# Side-chain chemistry at an antibody interface with an ASCH domain

The target is an ASCH domain-containing protein from Bacteroidales: MTTQEKEKTVVITLAKKFFAKHISSGKNTNFRKHLEEGRKIHTIRSNYDMWSHDINKINNGGYVLSIRQWQDKPYRSRQEEIKRLSKVGYERITMEYNPDTKEIKAIINGRQYLDVRKIAENDGLRWEDFTDWFFGQGMKKTLFQGIIIHFTDFRYQR

The starting antibody Fv, numbered sequentially along its heavy (H:) and light (L:) chains, is: VH: EVQLVQSGPEVKKPGASIKVSCRASGYSFKDYEFTWVRQAPGQGLEWMGWINGNNGDTNSAQKFQGRVTMTTDTSTSTAYMEVRSLRSDDTAVYYCAREPLYYHPFYNDLYWGQGTLVTVSS VL: DIVMTQSPLSLPVTLGQPASISCRSSRGLLGSDGDNYLNWFQQRPGQSPRRLIHNALYRDSGVPDRFSGSGSRTDFTLKISRVEAEDVGVYYCMQSRQSPLTFGQGTKVEIK

Predicted complex (target, then binder):
């Protein structure tokens, strides 16, 4: 390791199957297919501070985003790299869920974004699957705070 | 409700084999990982290995490789763990446990069998 | 192999008072999903182990909310906000980040 350094990576994994107790439990998410088709243009994670710091390392050079998928149970099977990105965007997101109406209010970078179903679409999910992923019946939570990690130049707030 | 029912206690002589069963009632067997843990009398917990109910992949602790075999039978929803060439220090309670292959942290539960006492004595 | 070290190994407690148990791992347990793969188990005398906490922070179903987990990377804590008589037993941490899965030595909790 002299003047040609090994490329450093930030790893992110996309779930292969819907998790246990999800309304689509055991079915394939098709996130890989949706990513490859350009339907899945972002992913949504918690821990804004950690991810924004890691993404800034990518955008400042020297790191790439390695998008991977576990072939079976995470940390018990091999990973396969799906895609590498040298430029990655992000936006802060807060989602508030009303369990009575089953509606989601989204705040992106401090401003409400009204077309919430578009967020699910861009995340590569049907609306019902998206809603259950974040606000499933057993979770008993009404607030999600995190980060949209953009795989393309698309942004919700310009 | 999930129940894991293990085979009953056994007494074995050194050099024998033991095959402990762990039956999971009422569920798709292929959506779960099964883990085997043992506990010698008065001692802590010791991980032995896991088996993937979906594809049969296994991994076991180095000290057991070569004499432990883990298998599943999907037709009976049963996981098995066999220890060959038993020694007196294999005397322990053997537990199976079951966890989903894919889970969200808010939903994950681990279910345990009741334990199987295996006594190895001459 | 990841070594798990618990402290203390023996913990006398007073009913109604808080208690905490520490666990340190020899390697970071943070996964690429942002969760730490650290688990807490309780084993009451004569019983099977019971998982209390998974992924460092999350209670399993049916676990009382007086149990909580905290920490990240290599340093983790199990807290009991108000000790009850049924909390007597041995508590183990375990990492599930990589094979071989490894347990801490155990912490024996007793009413003093």
């Amino acid at each position: 390791m002299t003047t040609q350094e090994k490329e450093k990576t930030v790893v992110i994994t996309l779930a292969k199957k819907f998790f246990a107790k999800h309304i689509s439990s055991g079915k394939n998410t098709n996130f890989r297919k949706h990513l490859e088709e350009g339907r899945k243009i972002h992913t949504i994670r918690s821990n804004y501070d950690m991810w924004s710091h890691d993404i800034n390392k990518i955008n400042n050079g020297g790191y790439v985003l390695s998008i991977r998928q576990w072939q079976d149970k995470p940390y018990r099977s091999r990973q396969e790299e799906i895609k590498r990105l040298s430029k990655v965007g992000y936006e802060r997101i807060t989602m508030e869920y009303n369990p009575d109406t089953k509606e989601i209010k989204a705040i992106i970078n401090g401003r409400q974004y009204l077309d919430v179903r578009k967020i699910a679409e861009n995340d590569g999910l049907r609306w019902e699957d998206f809603t259950d992923w974040f606000f499933g019946q057993g979770m008993k939570k009404t607030l999600f705070q995190g980060i949209i990690i953009h795989f393309t130049d698309f942004r919700y707030q310009r | 409700e999930v129940q894991l029912v293990q085979s009953g206690p056994e007494v074995k002589k050194p050099g024998a084999s033991i095959k402990v069963s762990c039956r999971a009632s009422g569920y798709s067997f292929k959506d779960y990982e099964f883990t085997w843990v043992r506990q010698a009398p008065g001692q802590g917990l010791e991980w032995m290995g896991w088996i993937n109910g979906n594809n049969g992949d296994t991994n076991s602790a180095q000290k057991f490789q070569g004499r432990v075999t883990m298998t599943t039978d999907t037709s009976t929803s049963t996981a098995y763990m066999e220890v060959r060439s038993l020694r007196s220090d294999d005397t322990a309670v053997y537990y199976c446990a079951r966890e989903p292959l894919y889970y969200h942290p808010f939903y994950n539960d681990l279910y345990w069998g009741q334990g199987t006492l295996v006594t190895v004595s001459s | 192999d990841i070594v798990m070290t618990q402290s203390p190994l023996s913990l006398p407690v007073t009913l109604g008072q808080p208690a905490s148990i520490s666990c340190r791992s020899s390697r970071g347990l943070l996964g690429s999903d942002g969760d730490n793969y650290l688990n807490w188990f309780q084993q009451r005398p004569g019983q099977s182990p019971r998982r209390l906490i998974h992924n460092a922070l999350y209670r399993d179903s049916g676990v009382p909310d007086r149990f909580s987990g905290s920490g990240s990377r290599t340093d983790f804590t199990l807290k009991i906000s108000r000790v009850e008589a049924e909390d007597v037993g041995v508590y183990y941490c375990m990492q599930s980040r990589q094979s071989p899965l490894t347990f801490g030595q155990g912490t024996k909790v007793e009413i003093k």

Every structure and outcome here reflects how a predictive model sees the interface, and none comes from an experiment.

## CDR-L1 and CDR-H2 beside target Tyr75 and Arg76

The first variant carries L:D33Q, and predicted affinity falls sharply. In the starting design, which is the initial template, L:Asp33 of CDR-L1 only grazes Tyr75 (target residues carry no prefix). Glutamine removes a charge and adds length, but the variant has no reliably modelled complex, and so faint an original contact does not explain the loss.

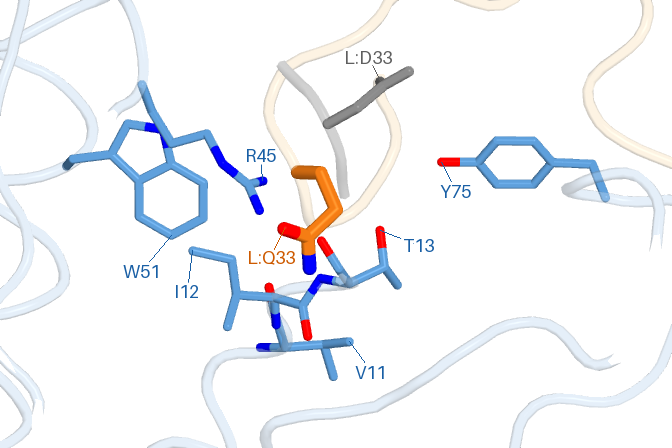
L:D33Q overlaid on the template's pose near Val11, Thr13 and Tyr75, with the old side chain gray, the new one orange and target residues blue. Here and below, any dashes link polar atoms that lie close in one sampled model; the discussion ignores those that don't recur across predictions.

H:W50Y, in CDR-H2, is strongly disfavored by the calculation. H:Trp50 lies against Arg76, whereas the tyrosine variant cannot be placed with confidence. The broad indole may support the arginine in a way that a smaller ring cannot, and the template keeps tryptophan.

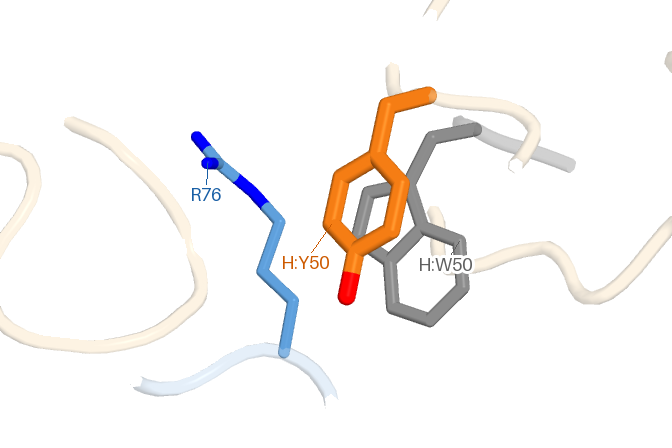
H:W50Y beside target Arg76.

## CDR-H3 and the neighboring light-chain loops

When H:Y102L, H:Y103S, L:G34N and L:L101Y are combined, predicted binding is far weaker. In CDR-H3, H:Tyr102 rests against Lys16, Lys17, Asp72 and Pro74 and hydrogen-bonds to the backbones of Ala20 and Asp72, linking separate target loops. H:Tyr103 brushes Phe19, Ala20 and Lys73, L:Gly34 scarcely reaches Met50, and L:Leu101 of CDR-L3 meets Arg76. Losing the bridging tyrosine is a plausible cause, but with simultaneous mutations and no dependable structure, none can be singled out.

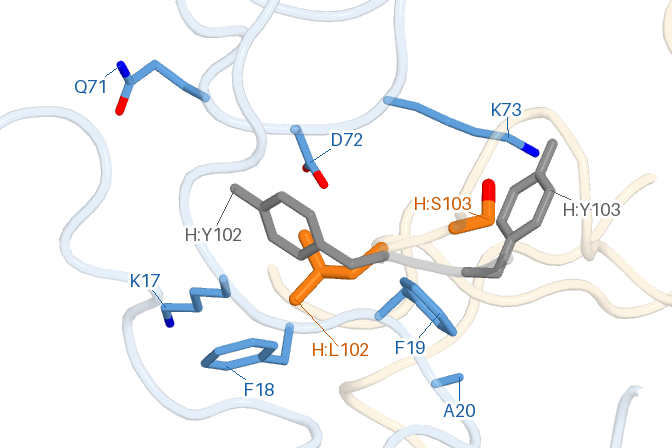
H:Y102L and H:Y103S among target Lys17, Phe19, Ala20, Asp72 and Lys73.

For H:L101W, H:Y107Q and L:Y37W together, the predicted effect is strongly negative. In the template, H:Leu101 contacts Lys73 and L:Tyr37 contacts Tyr75, while H:Tyr107 nestles among Phe19, Lys21, Gly138 and Met139 and hydrogen-bonds to the Gly136 backbone. The tryptophans might crowd their sites, and glutamine gives up an aromatic face, although the variant's geometry is too uncertain to confirm either idea.

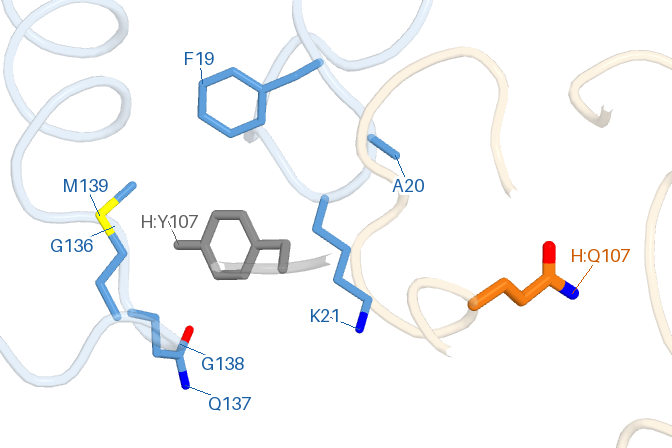
H:Y107Q superimposed on the template's pose, with target Phe19, Lys21 and Gly136 to Met139.

With H:H104Q alone, predicted affinity falls steeply. H:His104 of CDR-H3 sits against Phe19 and Met139, and no convincing arrangement emerges after its replacement. In this background, a flat ring may suit those nonpolar neighbors better than a flexible amide does. The starting design remains the template.

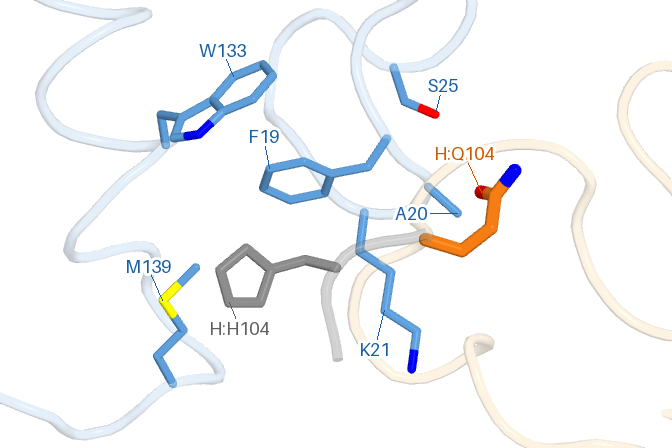
H:H104Q laid onto the template's pose near target Phe19, Trp133 and Met139.

The next variant joins H:Y107R, L:D33Q and L:G34R, and predicted affinity rises, making it the template. H:Arg107 retains contact with Phe19, Lys21 and Met139, forms a salt bridge with Asp132, and hydrogen-bonds to the backbones of Lys21, Asp132 and Gln137.

CDR-L1 now engages surface that it had hardly reached. L:Gln33 lies against Ile12, Thr13 and Trp51, with hydrogen bonds to Arg45 and to the strand backbone at Val11 and Thr13, a role suited to an amide that both donates and accepts. L:Arg34 extends over helical Met50 and Trp51 to pair with Asp54. Elsewhere, H:Asp31 gains a salt bridge to Lys17 and H:Tyr102 a hydrogen bond to the Gln71 backbone, while H:Asn52 loses its bond to Asp72. Since L:D33Q alone is disfavored, its effect evidently depends on the accompanying mutations.

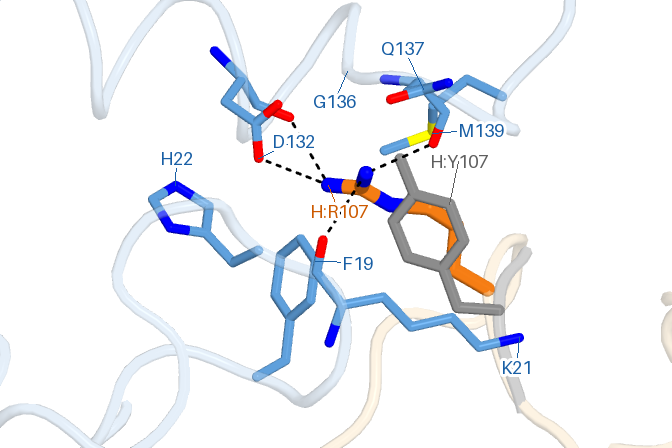
H:Y107R with target Phe19, Lys21, Asp132, Gln137 and Met139.

On this template, the combination of H:Y102L, H:Y103F and L:Q33Y is predicted to be very harmful. It removes the H:Tyr102 ring from Lys17, Phe19 and Asp72, takes the hydroxyl from the lightly engaged H:Tyr103, and replaces the strand-binding amide of L:Gln33 with a bulky ring. No trustworthy complex results. Both variants containing H:Y102L fare badly, though neither isolates it.

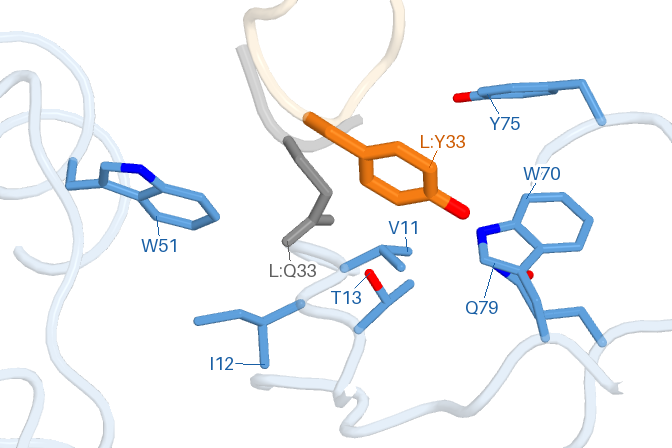
L:Q33Y overlaid on the template's pose beside target Val11, Ile12, Thr13 and Trp51.

The reversion H:R107Y makes predicted binding stronger and is carried forward. Tyrosine gives up the Asp132 salt bridge but lies against Phe19, Lys21, Gly138 and Met139, hydrogen-bonding to the backbones of Gly138 and Met139. H:Asn52 also recovers its bond to Asp72. Aromatic packing appears to outweigh the charge pair in this setting.

The new template differs from the start only by L:D33Q and L:G34R, so that pair is beneficial in the calculation without any heavy-chain change. It differs from the first variant only by L:G34R, which credits the arginine when L:Gln33 is present.

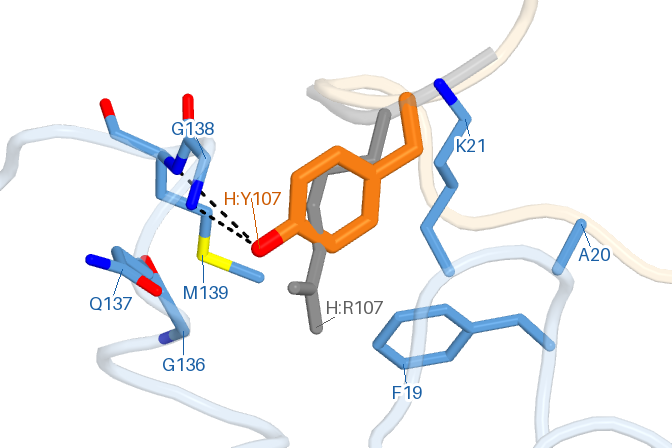
H:R107Y among target Phe19, Lys21, Gly138 and Met139.

A variant bearing H:N54G, H:H104Q, H:Y107R and L:P100T is favored by the calculation and becomes the template. H:Gln104 keeps the histidine's contact with Phe19, loses Met139 and hydrogen-bonds to the Trp133 backbone. H:Arg107 again pairs with Asp132 while touching Lys21 and Met139. H:Asn54 had only skimmed Lys17, and neither its glycine replacement nor either residue at L:100 makes steady contact. Nearby, however, H:Asn55 gains a hydrogen bond to Asp72 and the L:Gln98 backbone gains one to Arg76, suggesting adjustments in CDR-H2 and CDR-L3.

Both H:Gln104 and H:Arg107 are disfavored in earlier single comparisons. They may cooperate around Asp132 and Trp133, or the other mutations may offset their cost.

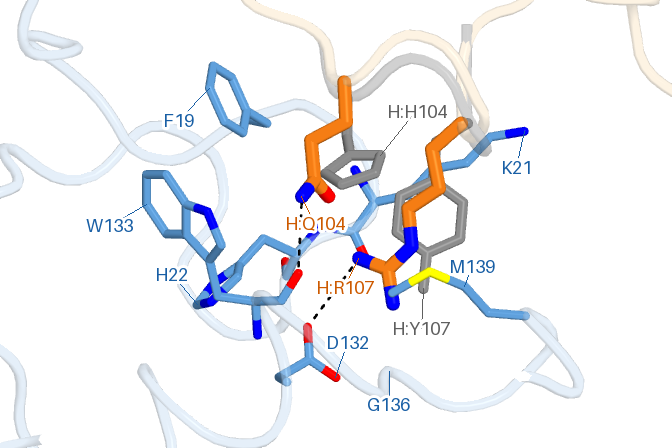
H:Y107R and H:H104Q near target Phe19, Lys21, Asp132, Trp133 and Met139.

H:F106E has a positive predicted effect and joins the template. Glutamate touches Met139 as phenylalanine did, while H:Gln104 gains contact with Met139 and H:Arg107 with Gly138. Removing the ring may let CDR-H3 settle closer. A negative charge could also suit nearby Lys141, although no salt bridge is modelled.

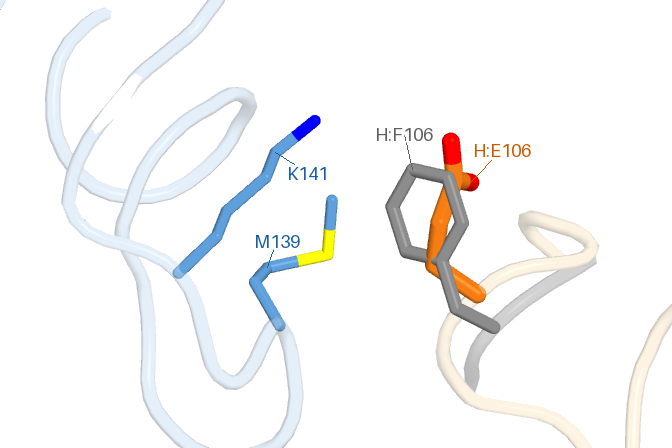
H:F106E beside target Met139 and Lys141.

## Around the target loop from Lys73 to Arg76

L:S32D leaves predicted affinity essentially unchanged. Like serine, the CDR-L1 aspartate contacts Val11 and uses its backbone to hydrogen-bond to Tyr75. It adds a bond to Gln79, whose value may be cancelled by the cost of stripping water from a carboxylate. The template retains serine.

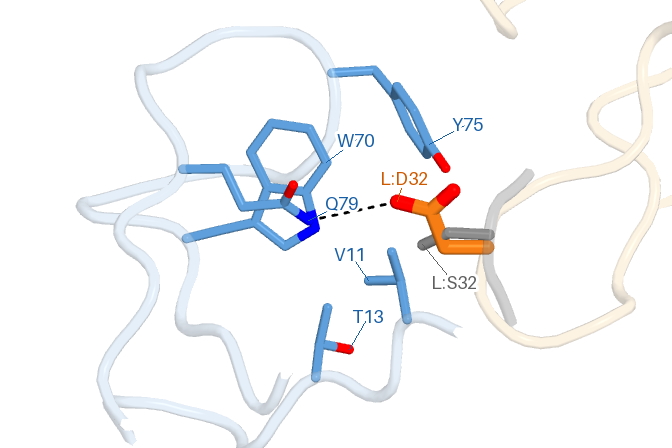
L:S32D with target Val11, Tyr75 and Gln79.

Introducing H:E99W, L:Q33D and L:S96E makes predicted binding much weaker. In the template, H:Glu99 forms a salt bridge with Lys73, L:Gln33 bonds to the strand at Val11 and Thr13, and the L:Ser96 backbone bonds to Arg76. Tryptophan cannot preserve the charge pair, and aspartate lacks glutamine's reach and side-chain donor. Either loss could matter, as could the larger residue at L:96, but the variant's placement is unresolved.

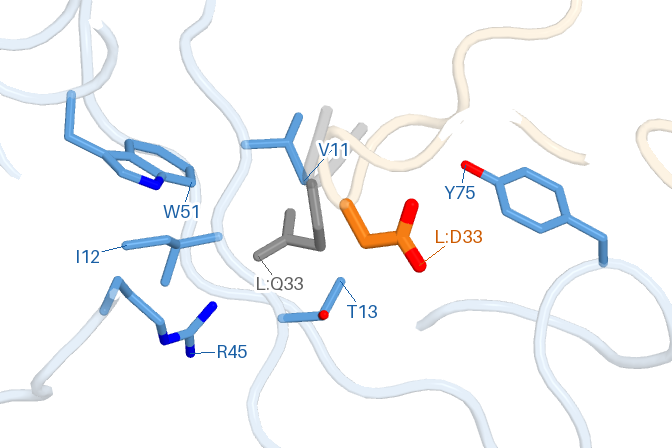
L:Q33D superimposed on the template's pose near target Val11, Thr13, Arg45 and Trp51.

The set H:E33D, L:S32D and L:R97S is heavily disfavored by the calculation. H:Glu33 of CDR-H1 forms salt bridges with Lys73 and Arg76 in the template, and L:Arg97 of CDR-L3 leans on Tyr75. The variant yields no reliable contacts for comparison. Because L:S32D alone is predicted to be harmless, suspicion falls on the shortened side chains at H:33 and L:97, which may no longer reach their partners.

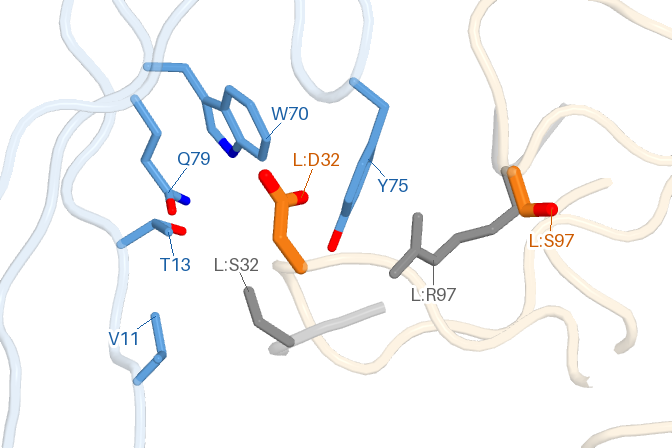
L:S32D and L:R97S laid onto the template's pose, with target Val11, Trp70, Tyr75 and Gln79.

With H:P100A in CDR-H3, predicted binding stays about the same. Alanine loses proline's contact with Ala20 but preserves the hydrogen bond from its own backbone to Lys73, which suggests that the main chain matters more here than the ring. The template keeps proline.

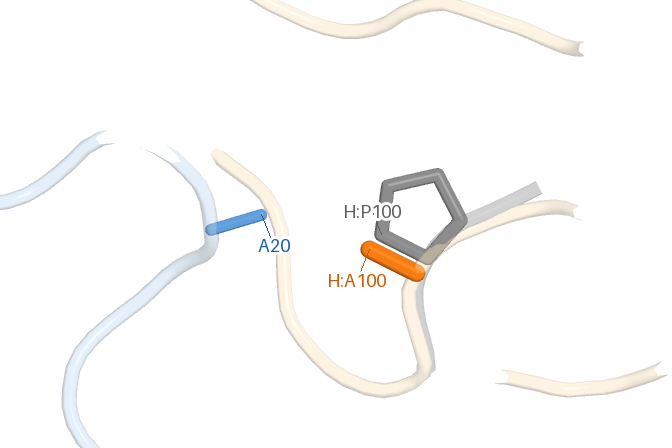
H:P100A beside target Ala20.

## The interface as a whole

The best design carries H:N54G, H:H104Q, H:F106E, H:Y107R, L:D33Q, L:G34R and L:P100T. Its interface is confidently modelled, and its predicted binding is far stronger than that of the start.

Its sequence is: VH: EVQLVQSGPEVKKPGASIKVSCRASGYSFKDYEFTWVRQAPGQGLEWMGWINGGNGDTNSAQKFQGRVTMTTDTSTSTAYMEVRSLRSDDTAVYYCAREPLYYQPERNDLYWGQGTLVTVSS VL: DIVMTQSPLSLPVTLGQPASISCRSSRGLLGSQRDNYLNWFQQRPGQSPRRLIHNALYRDSGVPDRFSGSGSRTDFTLKISRVEAEDVGVYYCMQSRQSTLTFGQGTKVEIK

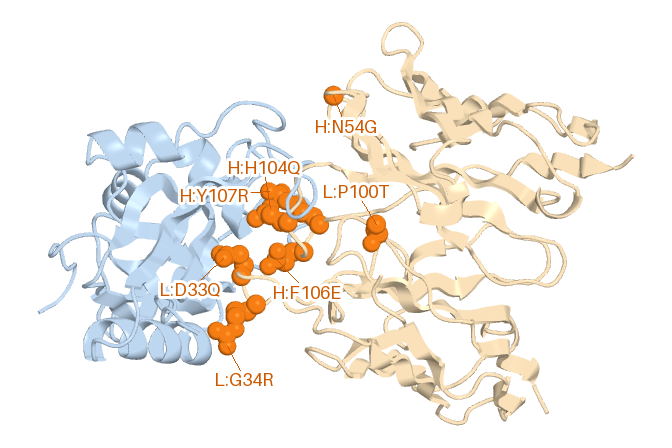
The whole final complex, with the target pale blue, the binder pale orange and side chains that differ from the start as orange spheres.

The predictions favor a binder that surrounds the target loop from Asp72 to Arg76 with acidic and aromatic groups. Glutamates at H:33 and H:99 meet its positive charges, H:Trp50 supports Arg76, L:Tyr37 and L:Arg97 flank Tyr75, and H:Tyr102 links it to the loop around Phe19. In CDR-L1, they favor glutamine at L:33 for the target strand together with arginine at L:34 for Asp54.

Near Phe19, Asp132 and Met139, the computed preference depends on context. Histidine at H:104 and tyrosine at H:107 win their single comparisons, yet the best design uses glutamine and arginine there, with glutamate preferred over phenylalanine at H:106. Positions L:32 and H:100 tolerate the modest changes tried.

The calculations argue against tyrosine at H:50 and against introducing L:Gln33 or H:Gln104 alone into the starting design. More tentatively, because the evidence comes from combined mutations, they discourage removing the H:Tyr102 ring, shortening or neutralizing the glutamates at H:33 and H:99, and adding bulk around Lys73, Tyr75 and Arg76.